# Designing a minibinder for a phasin domain protein

The target is a phasin domain-containing protein from Alphaproteobacteria.

Target sequence: MKMAAAKKTATGAEAFDMTAFSPDTFKEGYEKFAEGMTSFADFQKESLNALMASAGAFAKGFEKLTSESTAFSKAAFEDTVSNAKAATSAKTLQEALELNSDFMKTSVEKNLGQINKVADICASTAKDATEPLTARYTELVEKIQSYRP

Starting binder sequence: SSDELKKLKKQLKKNLGQFLSMRRIARDAARKGDPFGRFFRLPFRNFERVVISQMIILAILIRKEEKK

Structure prediction before any mutation:
């Protein structure tokens, strides 16, 4: 503060700011320190909750991927067995070849579909896991900016 | 030998090529260190298994045709 600094220099013999030793000044400083510590503790608690929510979203996404992959693998195996039974029991060679060709085409489509489904789950999981952390990052930036006006 | 036997053997060669391609893709996906890579690899590994089953069926059909 320009006037405070100049005022201290102008008096020369008095090196203290006497208001710094008053009971009201000390109490006000303590209250501001205590408020800052409470705000920091609240921020830490909310940040821990956000980390737990993010971990929960990640775990939920991993569980969904595991469930989808298990169901896909079971269905794919059953389809393969079914096609093998049909192709080896076909009345004509041409029928067997058509069954195999159709099954190959369907299998490509189903596997591409599974890749897309996995990608969708991964994208949703990333969004759900990062949203709580983004809110904490935004609040951190705001707290830093409020200390550095 | 019949035209059918030639057709079956040609299809088996095609399936072998597809198997080798899918095996390479699945192996490359496993080596990228992606923590979710296992879930992307599974459809490729399943397709690899489908191609193997097709090769087995074709081998059975070839054997049946050779006995005629």
């Amino acid at each position: 503060m320009k006037m405070a600094a100049a005022k201290k220099t102008a008096t020369g013999a008095e090196a203290f700011d006497m208001t710094a030793f008053s009971p009201d000044t000390f109490k006000e400083g303590y209250e501001k320190f205590a408020e800052g510590m409470t705000s920091f503790a609240d921020f830490q608690k909310e940040s821990l909750n956000a980390l737990m929510a993010s971990a929960g979203a990640f775990a939920k996404g991993f569980e969904k991927l595991t469930s989808e992959s298990t169901a896909f693998s079971k269905a794919a195996f059953e389809d393969t067995v079914s096609n093998a039974k049909a192709a080896t029991s076909a009345k004509t060679l041409q029928e067997a070849l058509e069954l195999n060709s159709d099954f190959m085409k369907t299998s490509v489509e189903k596997n591409l579909g599974q890749i897309n489904k996995v990608a969708d789950i991964c994208a949703s999981t990333a969004k759900d896991a990062t949203e709580p952390l983004t809110a904490r990052y935004t609040e951190l930036v705001e707290k830093i900016q409020s200390y550095r006006p | 030998s019949s035209d059918e036997l030639k057709k079956l053997k040609k299809q088996l060669k095609k399936n072998l090529g597809q198997f080798l391609s899918m095996r390479r893709i699945a192996r490359d996906a496993a080596r990228k260190g992606d923590p979710f890579g296992r879930f992307f690899r599974l459809p490729f590994r399943n397709f690899e298994r489908v191609v193997i089953s097709q090769m087995i069926i074709l081998a059975i059909l070839i054997r049946k045709e050779e006995k005629k």

Every structure and binding outcome here comes from computation, not from measurement.

## Val50Pro and Ile60Ser

On the binder's second helix, Val50 rests against the target's Phe103 and Ser107, and Ile60 against its Thr88. Does swapping them for proline and serine gain or lose predicted affinity?

It loses affinity, and the starting design remains the reference, the best so far. The binder no longer has a reliable modelled position. A mid-helix proline breaks backbone hydrogen bonding and serine removes hydrophobic surface, so either could be responsible.

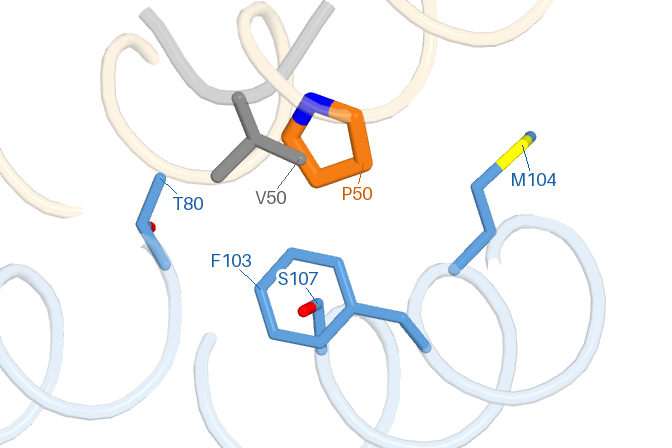
Val50Pro near target Thr80, Phe103, Met104 and Ser107, with the old side chain gray, the new one orange and target residues blue. Only one of the repeated predictions is pictured each time, with dashes for its possible hydrogen bonds; the text follows the consensus of the predictions, so the two can differ.

## Phe47Met

The binder's Phe47, also on the second helix, lies against target Met104 and Val108. With methionine there, is the binder predicted to hold on any differently?

Yes, it holds on better, and this becomes the reference. Met47 keeps those partners and reaches Ser107 and Asn111 too. A flexible hydrophobic chain probably follows this surface more easily than a rigid ring, at least with these neighbors.

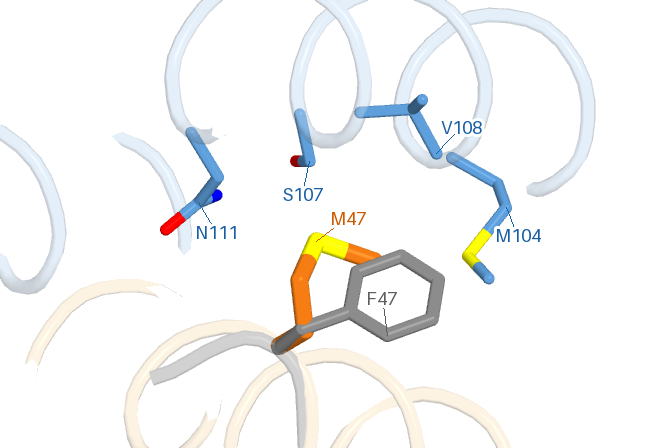
Phe47Met beside target Met104, Ser107, Val108 and Asn111.

## Pro43Glu and Asn46His

Binder Pro43 sits against the target's Asn111, Gln114 and Ile115, while Asn46 touches its Phe72. What would you expect from glutamate and histidine in their places?

Expect weaker binding. Glu43 hydrogen-bonds to target Ser69 and His46 to Ser73, but position 43 leaves Asn111 and Ile115, and binder Phe39 loses some packing. The new bonds may not repay those losses, though neither swap can be singled out.

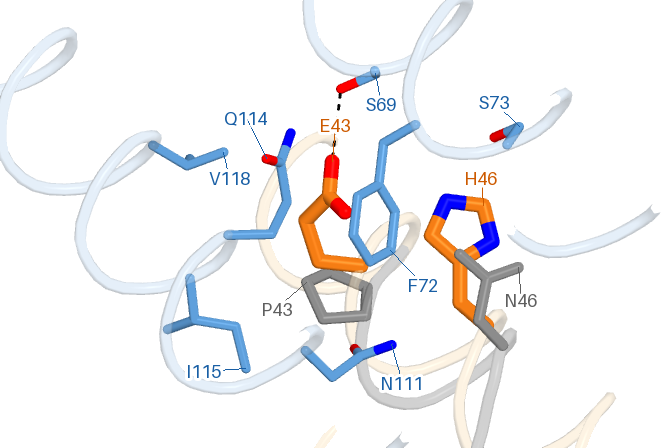
Pro43Glu and Asn46His among target Ser69, Phe72, Ser73, Asn111, Gln114, Ile115 and Val118.

## Arg38Trp and Met47Trp

Binder Arg38 only grazes target Phe62, whereas Met47 is tucked against Met104, Ser107, Val108 and Asn111. What is the predicted effect of making both tryptophan?

Negative, and strongly so. No dependable bound arrangement emerges. Tryptophan may be too bulky for the space at 47, but the swap at 38 could also contribute.

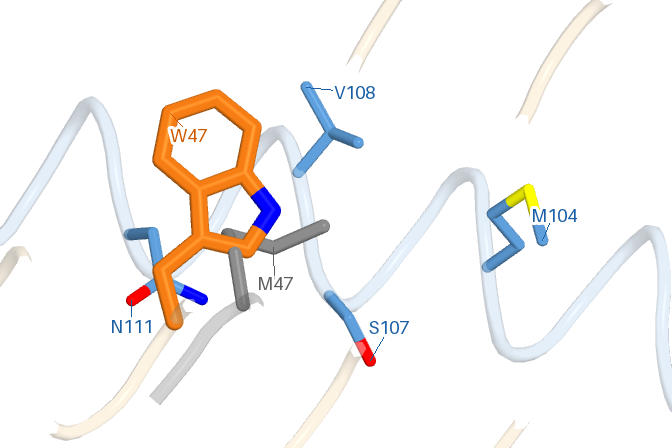
Met47Trp with target Met104, Ser107, Val108 and Asn111.

## Glu4Asn and Arg38Pro

Glu4, on the binder's first helix, touches target Leu93, and Arg38 brushes Phe62. Does a variant with Asn4 and Pro38 gain or lose modelled affinity?

It gains, and both swaps enter the reference. Asn4 still touches Leu93 and Pro38 has no lasting target contact, so the contacts don't explain the gain. Proline may suit position 38 because it lies in the second helix's opening turn.

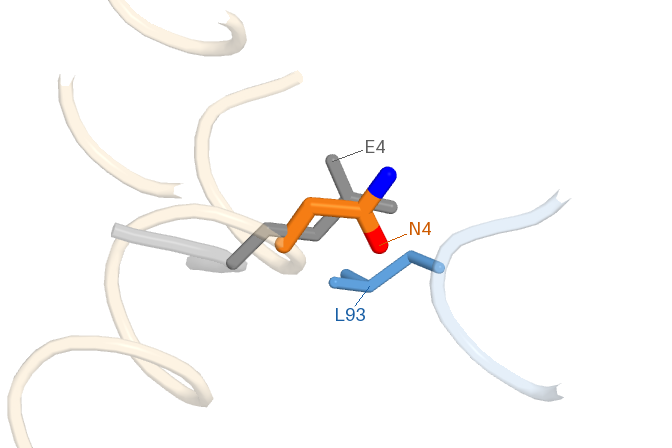
Glu4Asn next to target Leu93.

## Met47Phe

Binder Met47 still meets target Met104, Ser107, Val108 and Asn111. If phenylalanine returns, does the predicted grip change?

Yes, it loosens, so methionine stays. The ring touches Ser107 and Val108 but misses Met104 and Asn111. This agrees with the earlier comparison: while the binder has valine at 50, methionine seems the better fit.

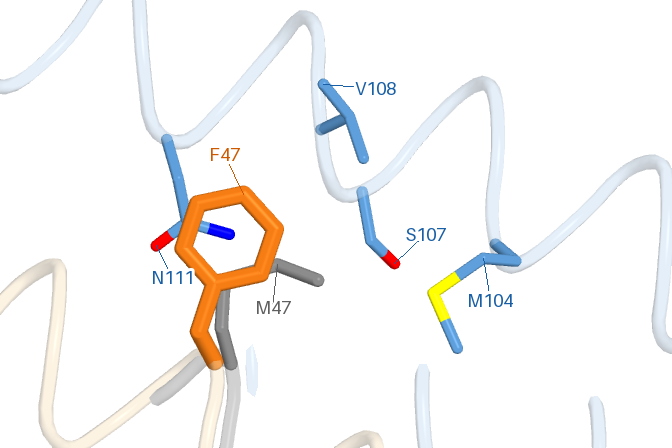
Met47Phe beside target Met104, Ser107, Val108 and Asn111.

## Val50Gln and Gln54Ala

Binder Val50 leans on target Phe103 and Ser107, and Gln54, a turn further along, on Asn100. What would you expect from glutamine at 50 with alanine at 54?

Expect roughly unchanged binding, which leaves the reference as it is. Gln50 keeps valine's packing and hydrogen-bonds to target Thr80, Ser107, Asn111 and the backbone of Ala76. Ala54 touches Met104 and bonds to Asn100 through its own backbone, while binder Asn46 loses its bond to Asn111. Gains and losses may be cancelling.

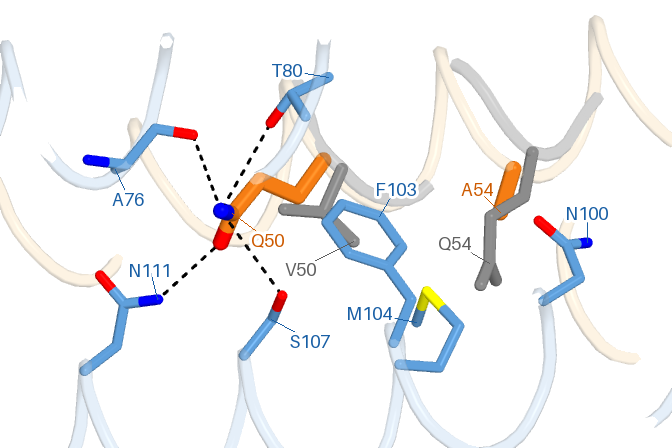
Val50Gln and Gln54Ala among target Ala76, Thr80, Asn100, Phe103, Met104, Ser107 and Asn111.

## Pro43Gln and Met47Phe

Binder Pro43 contacts target Asn111, Gln114 and Ile115, and Met47 covers the adjoining patch around Val108. What do Gln43 and Phe47 do to predicted binding?

Negative. Gln43 bonds to target Ser69 and gives up Asn111 and Ile115, while Phe47 loses Ser107. Since Met47Phe alone already scores against this reference as a loss, glutamine need not be the cause.

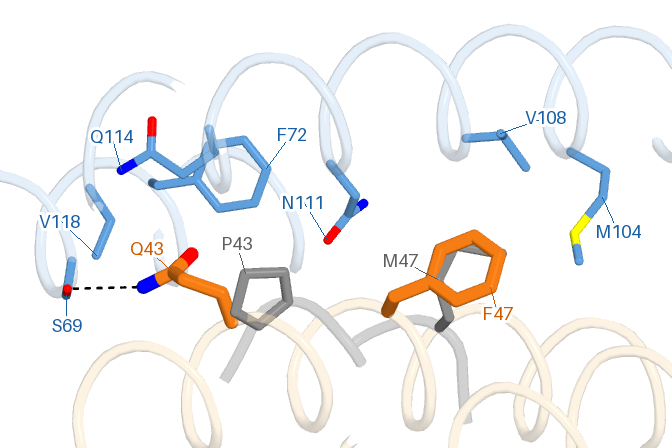
Pro43Gln and Met47Phe with target Ser69, Phe72, Met104, Val108, Asn111, Gln114 and Val118.

## Gly33Phe and Ser53Thr

Gly33, in the loop between the binder's helices, has no consistent target contact, and Ser53 just skims target Thr80. Do phenylalanine and threonine there raise or lower computed affinity?

They lower it. Phe33 reaches target Cys122 and Thr53 settles on Thr80, but binder Pro35 and Phe39 lose contacts. The loop may need glycine's flexibility, although this pair cannot establish that.

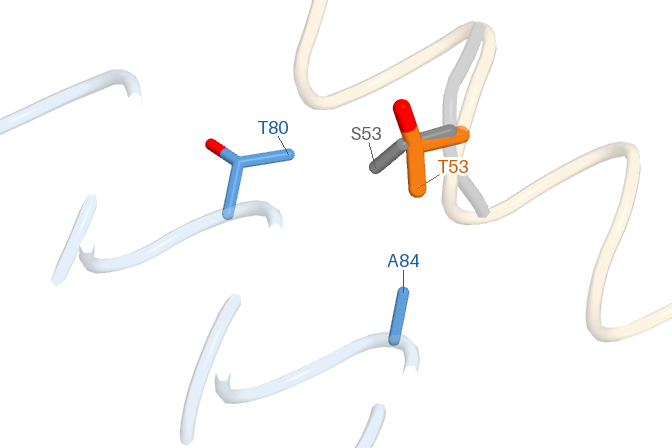
Ser53Thr near target Thr80 and Ala84.

## Pro35Trp and Val50Tyr

Pro35 in the binder's loop touches target Phe62, and Val50 touches Phe103 and Ser107. With tryptophan at 35 and tyrosine at 50, does the modelled hold differ?

Yes, it is far weaker. Trp35 spreads over target Phe58 and Phe62, and Tyr50 adds Ala76 and Met104. However, binder Phe36 loses Phe58 and Phe62, so the big rings may displace useful packing as they make their own.

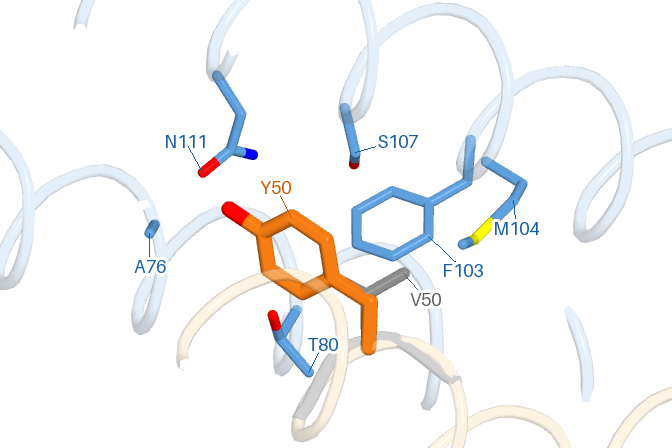
Val50Tyr among target Ala76, Thr80, Phe103, Met104, Ser107 and Asn111.

## Met47Phe and Val50Gln

Binder Met47 and Val50 sit a turn apart, facing the target stretch from Phe103 to Asn111. What would you expect from phenylalanine at 47 together with glutamine at 50?

Expect stronger binding, and this pair joins the reference. Phe47 now keeps all of methionine's partners. Gln50 packs against target Phe103 and hydrogen-bonds to Ser107, Asn111 and the Ala76 backbone, while binder Gln11 gains a bond to Asn100. Because Met47Phe alone is unfavorable, Gln50 probably supplies the gain or lets the ring sit better.

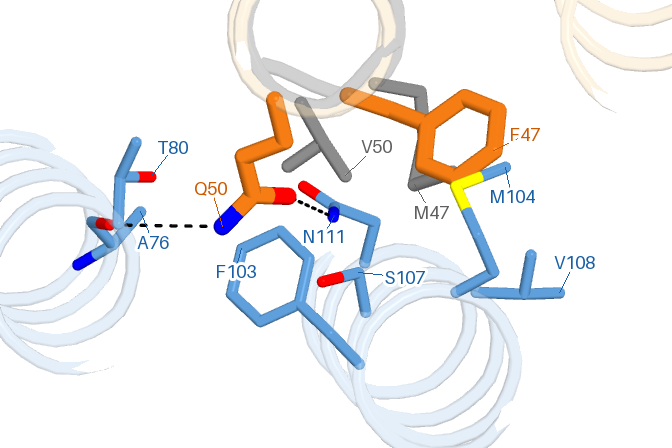
Met47Phe and Val50Gln with target Ala76, Thr80, Phe103, Met104, Ser107, Val108 and Asn111.

## Lys7Tyr and Gln50Trp

Lys7 on the binder's first helix lies against target Leu97, and Gln50 bonds to Ala76, Ser107 and Asn111. What is the computed effect of Tyr7 with Trp50?

Negative, by a wide margin. The binder cannot be placed with confidence. Tryptophan is unlikely to reproduce glutamine's hydrogen bonds and may crowd the site, though Tyr7's share is unknown.

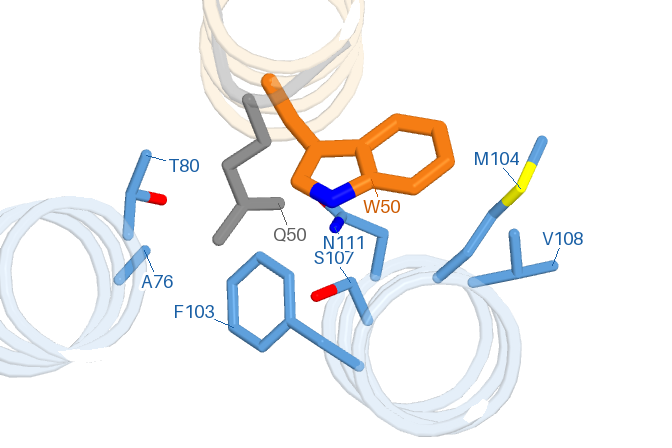
Gln50Trp among target Ala76, Thr80, Phe103, Met104, Ser107, Val108 and Asn111.

## Leu8Tyr and Leu42Val

Binder Leu8 packs against target Leu93, and Leu42 against Ser69. Does the variant with Tyr8 and Val42 gain or lose predicted affinity?

It loses a great deal. Tyr8 leaves Leu93 and only grazes Leu97, while Val42 still meets Ser69. The lost leucine pairing is a plausible cause, but valine is also a poorer helix former than leucine.

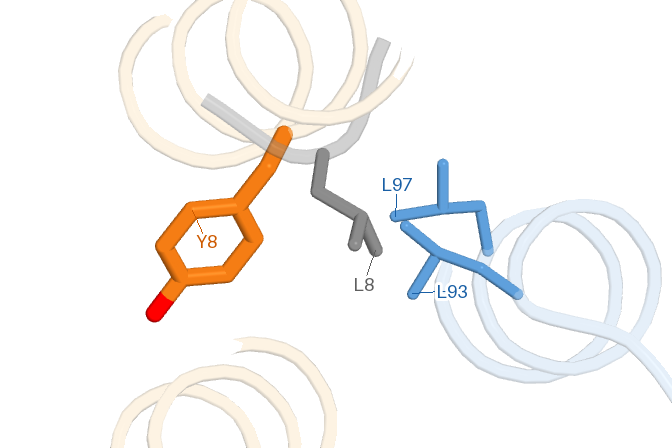
Leu8Tyr near target Leu93 and Leu97.

## Gln50Met

Binder Gln50 rests on target Phe103, with its amide bonded to Ser107, Asn111 and the Ala76 backbone. If methionine takes over, is the hold predicted to change?

Yes, it weakens sharply. Met50 packs against Ala76, Phe103 and Ser107 but makes none of those hydrogen bonds. Binder Gln11 and Asn15 also lose their bonds to target Asn100. As the two side chains are similar in size, this lone swap suggests that the amide is what matters.

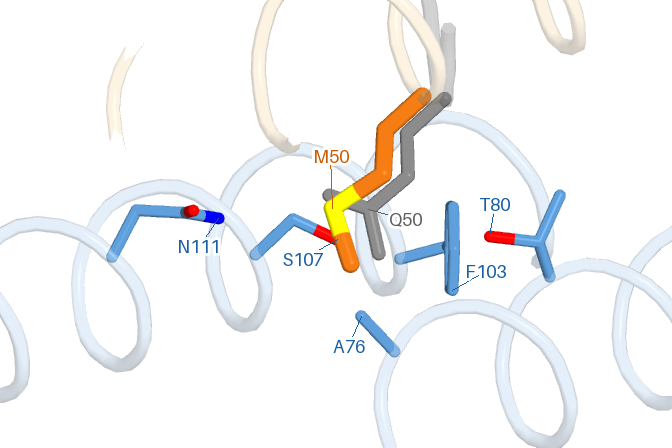
Gln50Met beside target Ala76, Thr80, Phe103, Ser107 and Asn111.

## Ala29Lys

Ala29, late in the binder's first helix, makes no regular contact with the target. What would you expect from lysine there?

Expect stronger binding, making this the new reference. Lys29 reaches target Ile115, probably using the hydrocarbon part of its long side chain. Binder Met22 gains Val108 and Leu112, and Ile25 gains Leu112, while the second helix sheds some contacts. The benefit may come from the first helix engaging more fully.

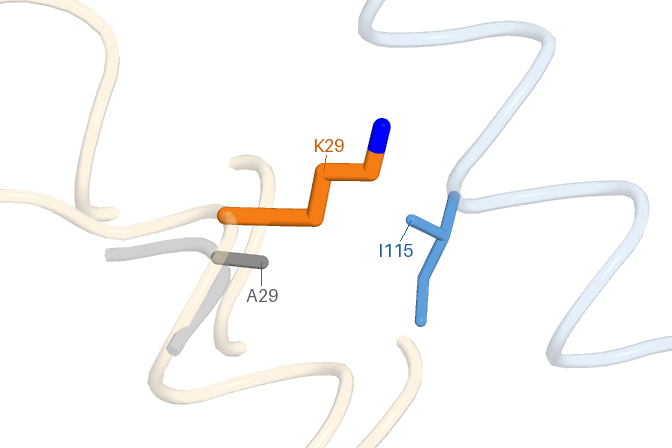
Ala29Lys next to target Ile115, with the old binder laid onto the new pose.

## Gln54His

Binder Gln54 now hydrogen-bonds to target Asn83 and Asn100 and packs against Phe103 and Met104. How does histidine affect modelled binding?

Negative, and heavily. His54 keeps Asn100 and Met104 but loses Asn83 and Phe103, and binder Gln11 and Asn15 again lose their bonds to Asn100. The stiffer ring apparently cannot bridge the target's helices as glutamine does.

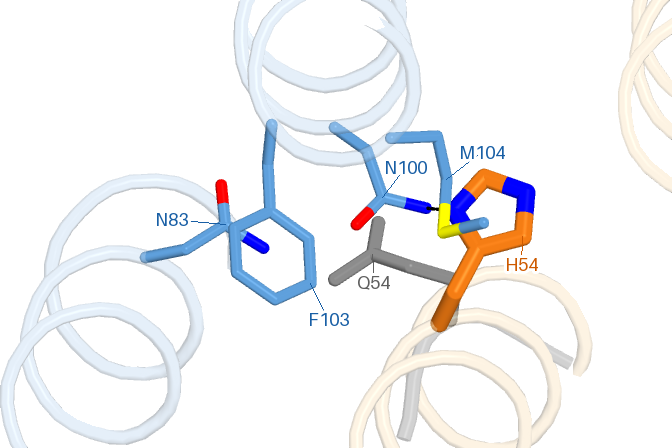
Gln54His among target Asn83, Asn100, Phe103 and Met104.

## Gln18Asp and Pro43Gln

Gln18 on the binder's first helix touches target Met104, and Pro43 touches Gln114 and Ile115. Do Asp18 and Gln43 gain or lose predicted affinity?

Neither; it is about the same, and the reference stands. Asp18 keeps Met104 and adds Val108. Gln43 keeps proline's partners, adds Phe72 and bonds to Asn111. These positions may be tolerant, or the swaps may offset each other.

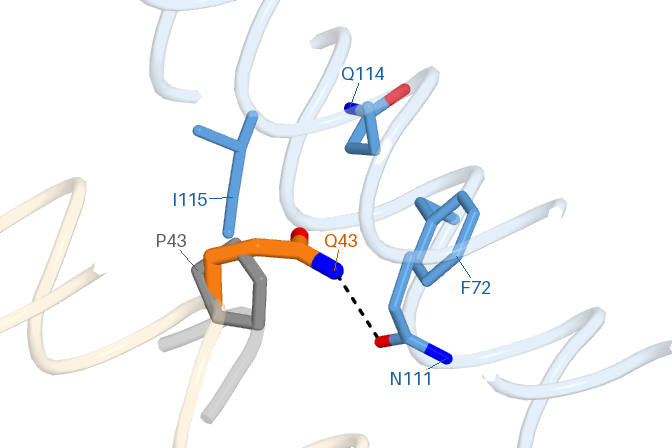
Pro43Gln with target Phe72, Asn111, Gln114 and Ile115.

## Gln54Ala

Binder Gln54 links target Asn83 and Asn100 across Phe103 and Met104. Trimmed to alanine, does it change the computed hold?

Yes, the hold weakens, though less than with histidine. Ala54 keeps Met104 and a backbone bond to Asn100, but Asn83 and Phe103 are lost, as is binder Gln11's bond to Asn100. Alanine likely fits the space without replacing glutamine's polar reach.

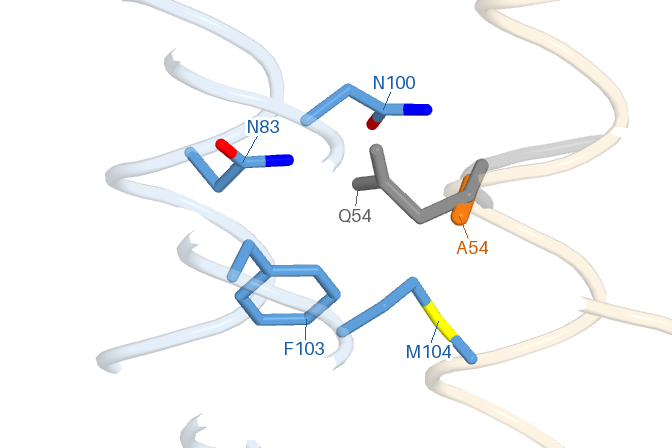
Gln54Ala beside target Asn83, Asn100, Phe103 and Met104.

## Gln18Asp and Gln54Ala

Binder Gln18 and Gln54 both touch target Met104, and Gln54 also bonds to Asn83 and Asn100. What would you expect from aspartate at 18 with alanine at 54?

Expect little change in binding, so neither swap is kept. Asp18 shifts to target Val108. Ala54 loses Asn83 but this time retains Phe103, and binder Ile57 gains Ala84 and Asn100. Since Gln54Ala alone is unfavorable, Asp18 seems to compensate, though the contacts don't make clear how.

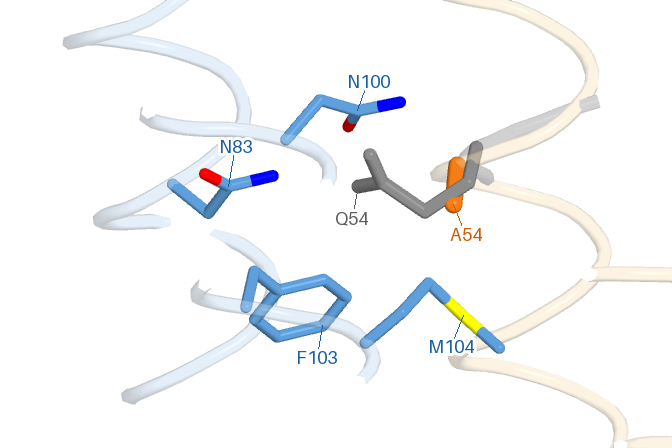
Gln54Ala, in the variant with Gln18Asp, among target Asn83, Asn100, Phe103 and Met104.

## What this target wants

The best design overall is the Ala29Lys variant, predicted to bind far better than the start and with a confidently modelled interface. It carries Glu4Asn, Ala29Lys, Arg38Pro and Val50Gln, with position 47 back at phenylalanine.

Final binder sequence: SSDNLKKLKKQLKKNLGQFLSMRRIARDKARKGDPFGPFFRLPFRNFERQVISQMIILAILIRKEEKK

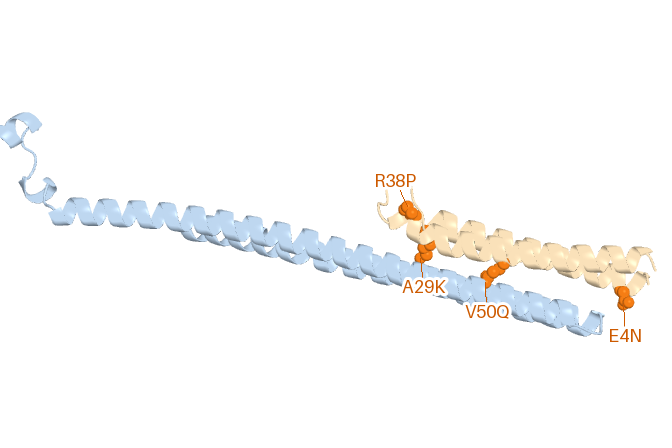
The whole final complex, with the target pale blue, the binder pale orange and side chains that differ from the start as orange spheres.

The predictions favor a second helix that combines hydrophobic packing with well-placed amides. Binder Phe36, Phe39 and Phe40 cover the target's nonpolar surface around Phe58, Phe62, Leu65, Val118 and Cys122, though none is swapped to test its importance. Position 47 suits a moderately large hydrophobic residue against target Met104 and Val108: methionine beside Val50, while phenylalanine works beside Gln50.

The clearest preferences are for glutamine at binder position 50, bonding to target Ser107, Asn111 and the Ala76 backbone, and at 54, bridging Asn83 and Asn100. Alanine at 54 breaks even only alongside another swap.

On the first helix, the favored design has Leu8 on target Leu93, Gln11 and Asn15 bonded to Asn100, Met22 and Ile25 on Leu112, and a long Lys29 reaching Ile115.

The predictions argue against methionine at 50 and histidine at 54. With less certainty, because these swaps come in pairs, they also discourage proline at 50, large rings at 8, 35 or 50, and tryptophan at 47. A new contact seems to help only when it spares the packing and hydrogen bonds that matter nearby.